Side-chain replacements in a minibinder against a Morganellaceae DcrB-related protein

Target, the DcrB-related protein: MYTINEAQFLIPSTTWKDSSMNVFREPHSQCSLIVARSELSKGKTFKEELKIQCEQLKQVATNITISPFNIITLNETNYIEALETNISFLRNGSKFYQRQLAILLADNNRILLFSYTSPQPFNDEDEQYWVKLKNSIVLTD

Starting binder, 84 residues: SKEKLRQAFAAARLLLGSLEGNASVLHILMLQLEEKIEAGLGKEESKAAAKELVEENKENFANKEDQDEAVAFLQKIVDVFFAQ

In silico complex, binder last:
Amino acid sequence: MYTINEAQFLIPSTTWKDSSMNVFREPHSQCSLIVARSELSKGKTFKEELKIQCEQLKQVATNITISPFNIITLNETNYIEALETNISFLRNGSKFYQRQLAILLADNNRILLFSYTSPQPFNDEDEQYWVKLKNSIVLTD
Amino acid sequence: SKEKLRQAFAAARLLLGSLEGNASVLHILMLQLEEKIEAGLGKEESKAAAKELVEENKENFANKEDQDEAVAFLQKIVDVFFAQ
């Protein structure tokens, strides 16, 4: 059974991969939260996979700045490693600010990504939200 | 390569929060475009496919400016992939 907020239903078979993404947008501030899913490439470590992602992102985004990944500890233990970074970039002349959290799940294969994006520099409320987000994560088996 | 294609699209989806309009629609179009490129489209065919995908879904965009932005975004991913 696949579960979302409103329903449970069958996915046709276990060979189907979950390519879904959650998108949340705050209409007044135009901030967004994206939750994305991926897998480790064969033969790559988690850090290597994230380095490749950053290299690809630098090719797509204009004037991007990516901070070094910081190791973090979640209030959860059902995962291998969690890394966060700060990103800024230009899009159509406008600057965007982003916090990313990447979690290598306990199967050492699936990666869960959180991306919080703001069209303004992060204020104290954004930083408080980011701390609350990280503390609120509960990982399911 | 197939892995390089997946990585280019995976990185690009992280920018969807910076796009106006329907990020969910654009994510679906990205998955469809990725499938078409994986099936063997060349660079110019893939850029044409990006434009066609947005045109076929124009009702899901608020205006022409959002449609043009979606086309430019998808075509940028194509350019990046084929430049590798």

The site spanned the target's strands, a helix carrying E49, Q56, L57 and V60, and nearby loops. Binder helix 1 made most of the contacts, helix 2 lay against target S19, M21 and V23, and helix 4 reached target V60, R91 and N92. All structures and binding effects here were computed, not measured in a laboratory.

Each design was made from the working design, the best up to that point, and compared with it. Residues belong to the binder unless marked as the target's.

1. A8L yielded a binder predicted to grip the target far more firmly than the starting design. On helix 1, alanine had only grazed target Q56, whereas leucine packed against it, probably filling space beside the target helix. Q7 also gained a hydrogen bond to target E49. A8L was carried forward.

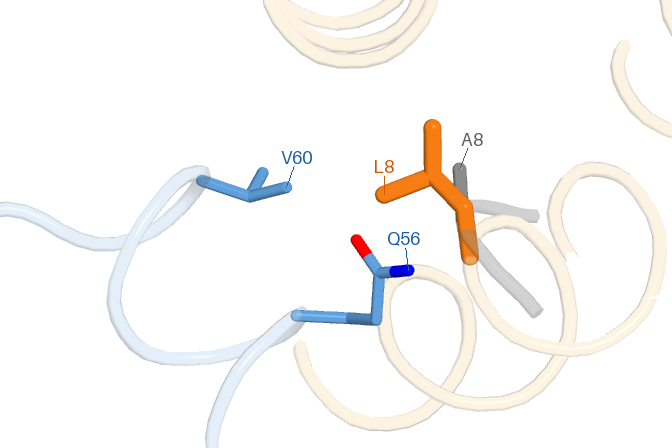
A8L beside target Q56 and V60, with the old side chain gray, the new one orange and target residues blue. Dashes in these pictures mark polar contacts in a single prediction; the description keeps to bonds found in a majority of the models.

2. L14Y left predicted affinity about level with the working design. Tyrosine kept this helix 1 position's backbone hydrogen bond to target Q98 and lay against target L57, I87, Q100 and L113. The pocket seemed to accommodate the ring without rewarding it, and leucine stayed.

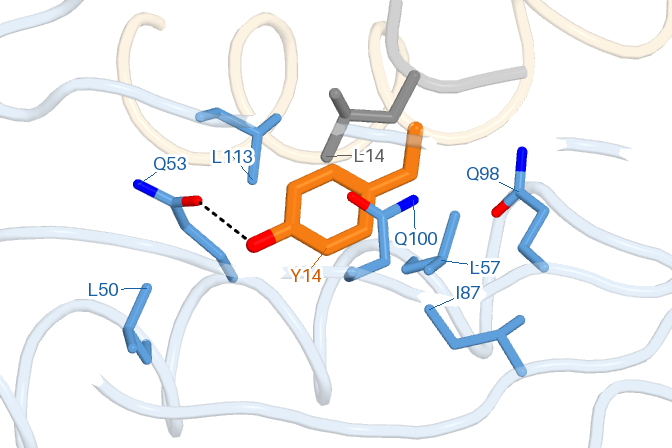
L14Y among target L50, Q53, L57, I87, Q98, Q100 and L113.

3. With L16S in place, the modelled binder fell far short of the working design. Leucine on helix 1 had rested on target M21, but serine scarcely reached it, and R13 lost its contacts with target A36 and R37. A small polar group probably left the hydrophobic methionine poorly covered. L16 was kept.

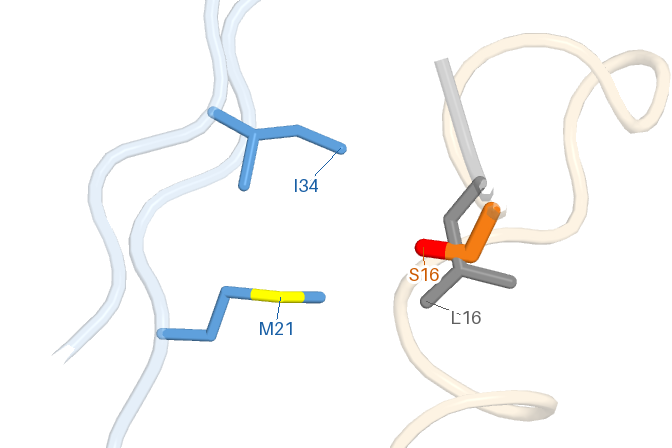
L16S near target M21 and I34.

4. R13K was expected to leave the complex about as stable as before. Lysine preserved the hydrogen bond from helix 1 to the backbone of target R37 but lost arginine's packing against target A36, which suggested that this packing mattered little. Arginine stayed.

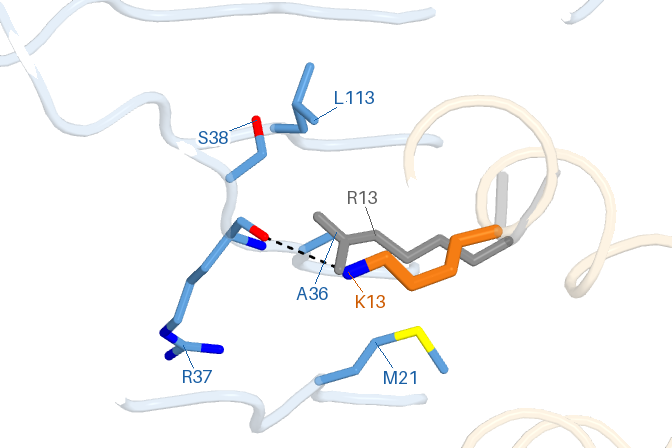
R13K with target M21, A36, R37, S38 and L113.

5. As a variant of the working design, L16Y was a weaker binder in the prediction. Tyrosine still met target M21, although R13 came away from target A36. Taken with the serine result, this suggested a need for hydrophobic bulk, best supplied in leucine's shape. The replacement was dropped.

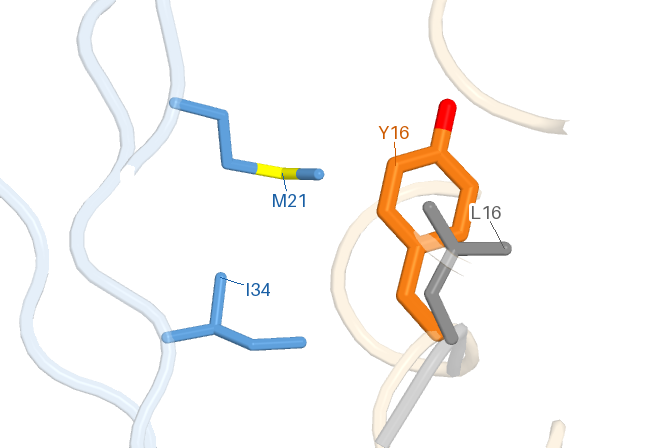
L16Y near target M21 and I34.

6. Next came K76W, which worsened computed binding. Like lysine, tryptophan on helix 4 leaned on target V60, and it added a hydrogen bond to that residue's backbone. However, E3, R6 and Q7 lost contacts with target S41, E39 and E49, respectively, perhaps because the large ring shifted the binder. K76 remained.

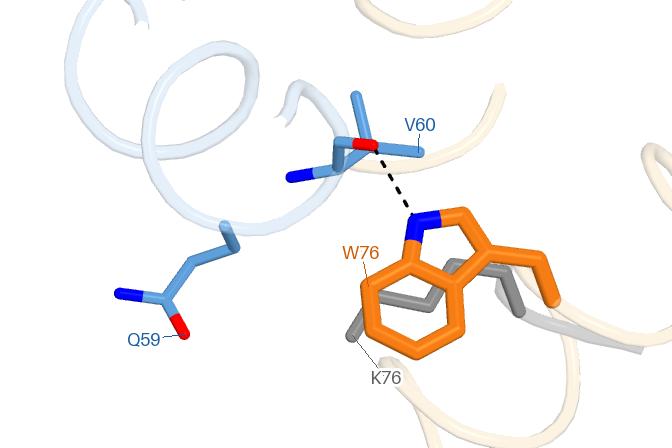
K76W beside target Q59 and V60.

7. L19F and S24K together yielded a binder predicted to hold the target more firmly than the working design. Phenylalanine on helix 1 took over leucine's packing against target R91, and aromatic rings generally pair well with arginine. On helix 2, lysine settled against target V23, which serine had only brushed. R13 lost its contacts with target A36 and R37. Neither replacement could be credited alone, and both were carried forward.

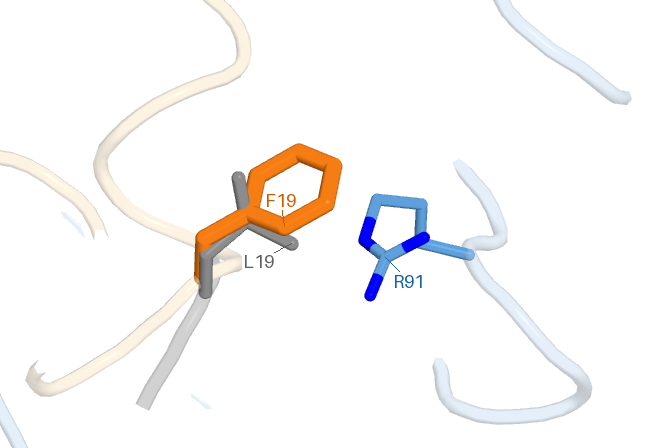
L19F beside target R91.

8. H27I with V80E greatly diminished predicted affinity versus the working design. Isoleucine on helix 2 still met target M21 but could not form histidine's hydrogen bond to the backbone of target S19. On helix 4, glutamate kept valine's contact with target Q59 but not with the hydrophobic target V60. R6 and Q7 lost polar contacts too. Either replacement could have been responsible, and neither was kept.

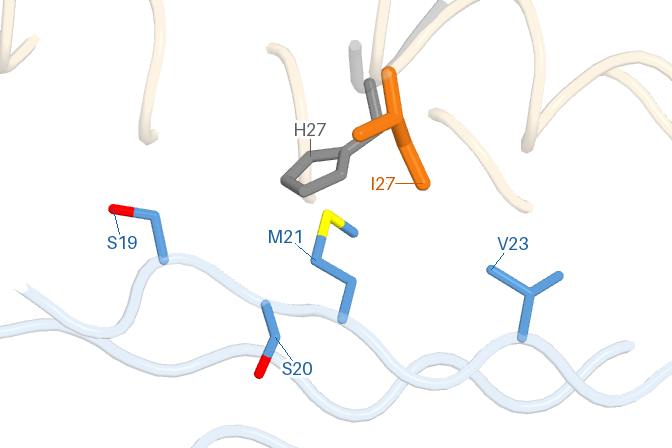
H27I with target S19, S20, M21 and V23.

9. With R6K and H27I in place, the binder was predicted to underperform the working design by a wide margin. R6 on helix 1 had formed hydrogen bonds to target S41 and the target E39 backbone, plus a salt bridge to target E49. Lysine lost all of these and sat near the like charge of target K17. The bond from position 27 to target S19 vanished again. H27I was never tried alone, so its share was uncertain. Both were dropped.

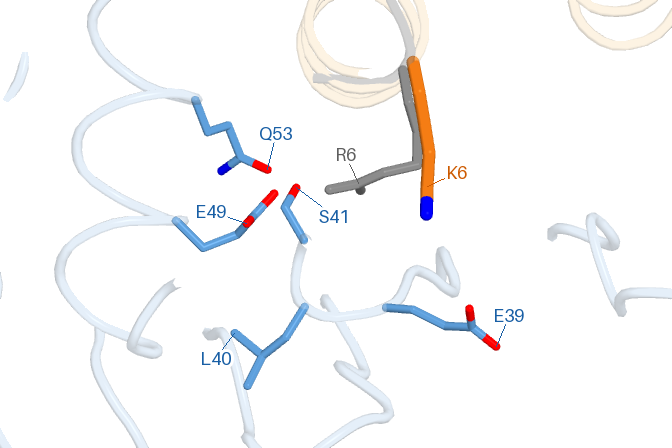
R6K with target E39, L40, S41, E49 and Q53.

10. L31F was expected to weaken the complex. Leucine on helix 2 had packed against target S19, while phenylalanine, though larger, made only glancing contact, and R13 came off target M21. The rigid ring probably fitted this target loop less well. L31 stayed.

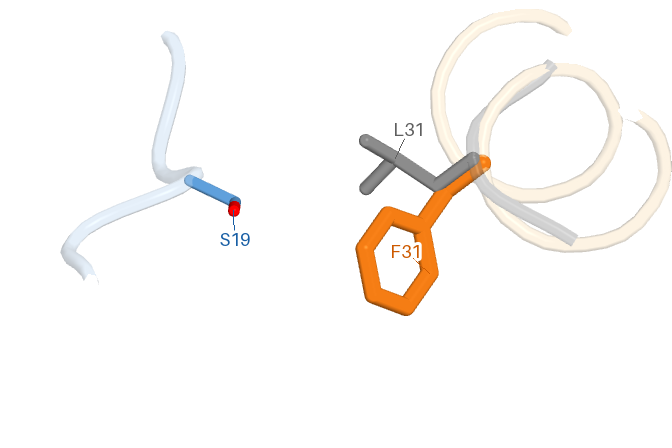
L31F beside target S19.

11. The variant carrying E3D and L15F, both on helix 1, was computed to be a weaker binder than the working design. The shorter aspartate lost glutamate's hydrogen bond to target S41. Phenylalanine met the same hydrophobic patch as leucine, target L57, V60, A61 and F89. The cause could have been the missing bond, crowding in the patch, or both. Neither replacement was adopted.

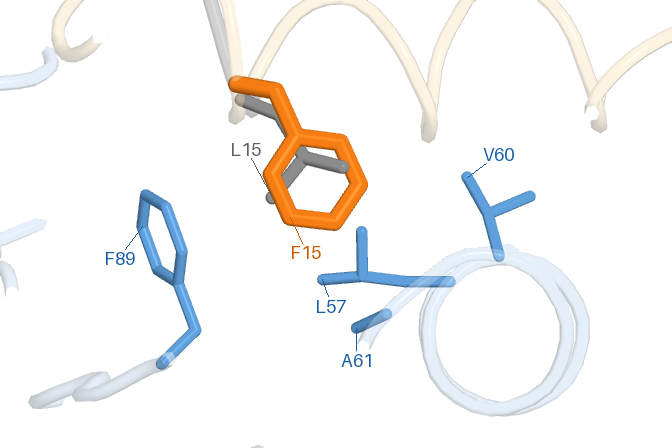
L15F among target L57, V60, A61 and F89.

12. Then came E69D, which left modelled binding essentially alone. Aspartate on helix 4 kept the salt bridge to target R91 and the hydrogen bond to target N92, giving up only packing against the latter. The carboxylate seemed to matter more than side-chain length. E69 remained.

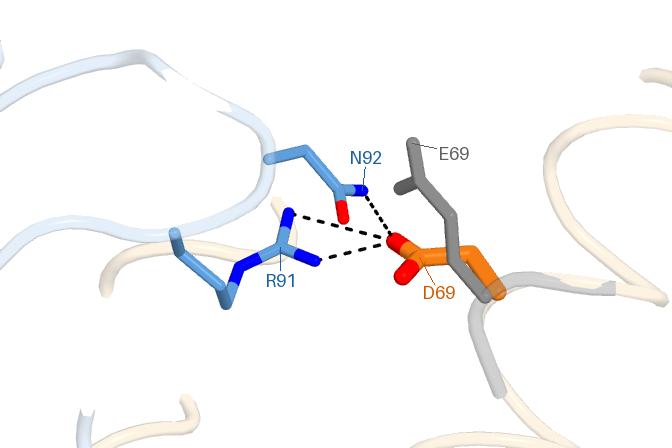
E69D beside target R91 and N92.

13. L8F yielded a binder predicted to grip the target far less firmly than the working design. The ring reached target V60 as well as target Q56, but R6 lost its salt bridge to target E49, and Q7 and A11 lost packing against target I52 and L57. Alanine had seemed too small here, and phenylalanine was probably bulky enough to unseat its neighbors. L8 was kept.

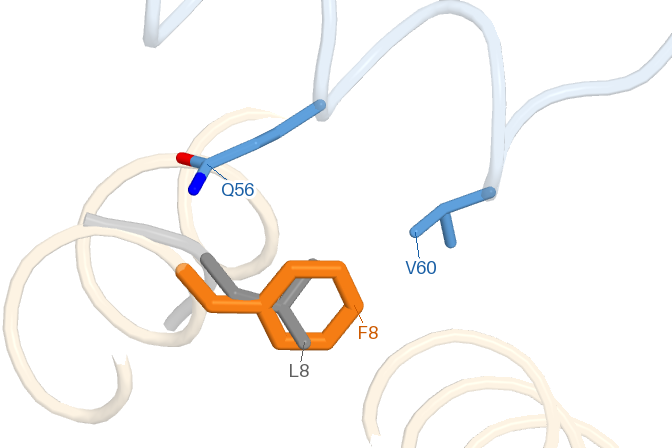
L8F beside target Q56 and V60.

14. L14M improved predicted affinity over the working design. Methionine kept leucine's packing against target L57 and Q100 and the backbone hydrogen bond to target Q98, while its backbone gained a bond to target Q100. The flexible, unbranched side chain may have let helix 1 sit more snugly against the strands. L14M was carried forward.

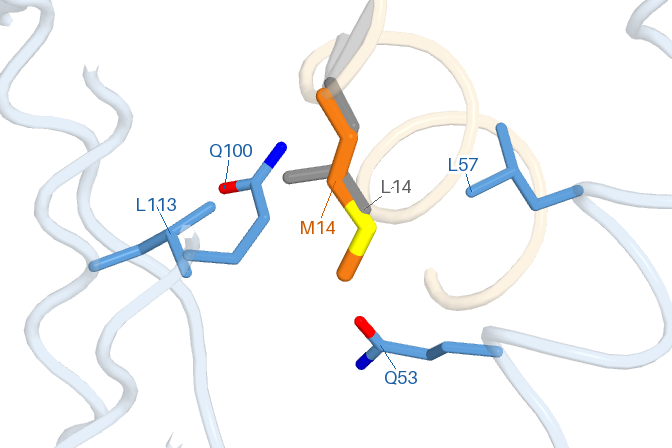
L14M among target Q53, L57, Q100 and L113.

15. With M14H in place, the modelled binder underperformed the working design. Histidine added packing against target L113 and bonded to target Q100 through its side chain, but the backbone bond to that residue was lost. Burying a polar ring may have cost more than the new contacts returned. M14 stayed.

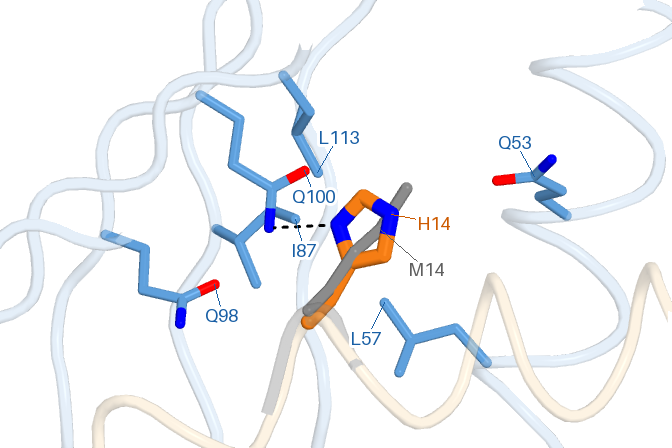
M14H among target Q53, L57, I87, Q98, Q100 and L113.

16. E20G was expected to leave the strength of the complex roughly unchanged. In the loop after helix 1, glutamate had only skimmed target R25 and Q30, and glycine remained at the fringe of target R25, so there was probably little to lose. The replacement was not adopted.

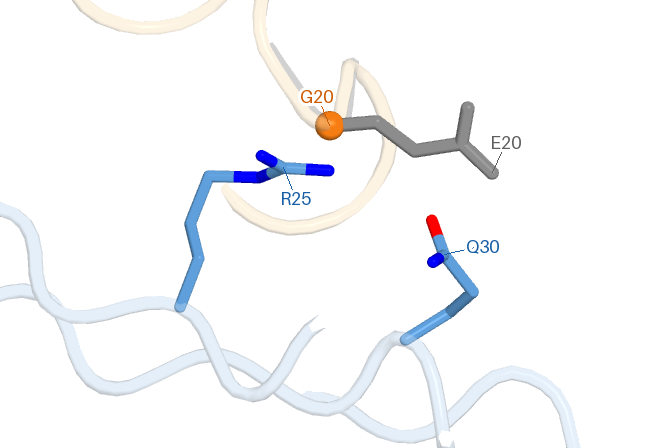
E20G near target R25 and Q30.

The best overall was design 14, which combined A8L, L14M, L19F and S24K. It was predicted to bind far better than the start, and its interface was modelled with confidence.

Final binder: SKEKLRQLFAAARMLLGSFEGNAKVLHILMLQLEEKIEAGLGKEESKAAAKELVEENKENFANKEDQDEAVAFLQKIVDVFFAQ

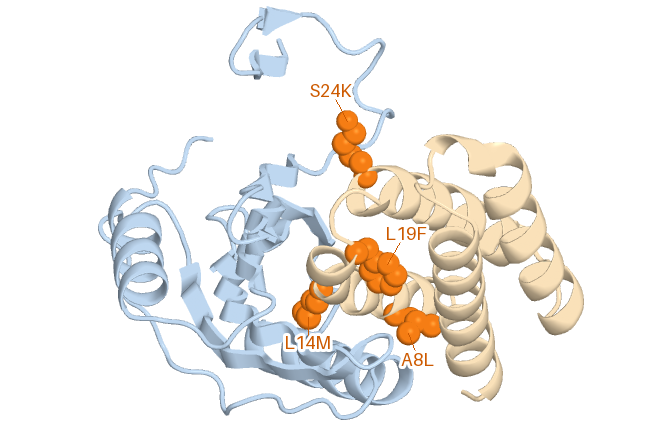
The whole final complex, with the target pale blue, the binder pale orange and side chains that differ from the start as orange spheres.

Against this target, the predictions favored an interface carried by medium-sized hydrophobic side chains on helix 1: leucine at 8 against target Q56, methionine at 14 against target L57 and Q100, and leucine at 16 over target M21. L31 suited the loop at target S19, and F19 and K24 were favored as a pair, against target R91 and V23.

The predictions also favored keeping L15 and V80 on the target's hydrophobic surface, E3 and R6 near target S41, and H27 bonded to the target S19 backbone, although these were changed only in paired replacements. There was more freedom elsewhere: either acid at 69 served target R91, lysine could stand in for R13, and position 20 tolerated glycine.

The predictions disfavored small side chains at 8 and 16, larger aromatic ones at 8, 16, 31 and 76, and histidine in place of M14. Extra local contact did not ensure better predicted binding, particularly when the start of helix 1 lost contacts in exchange.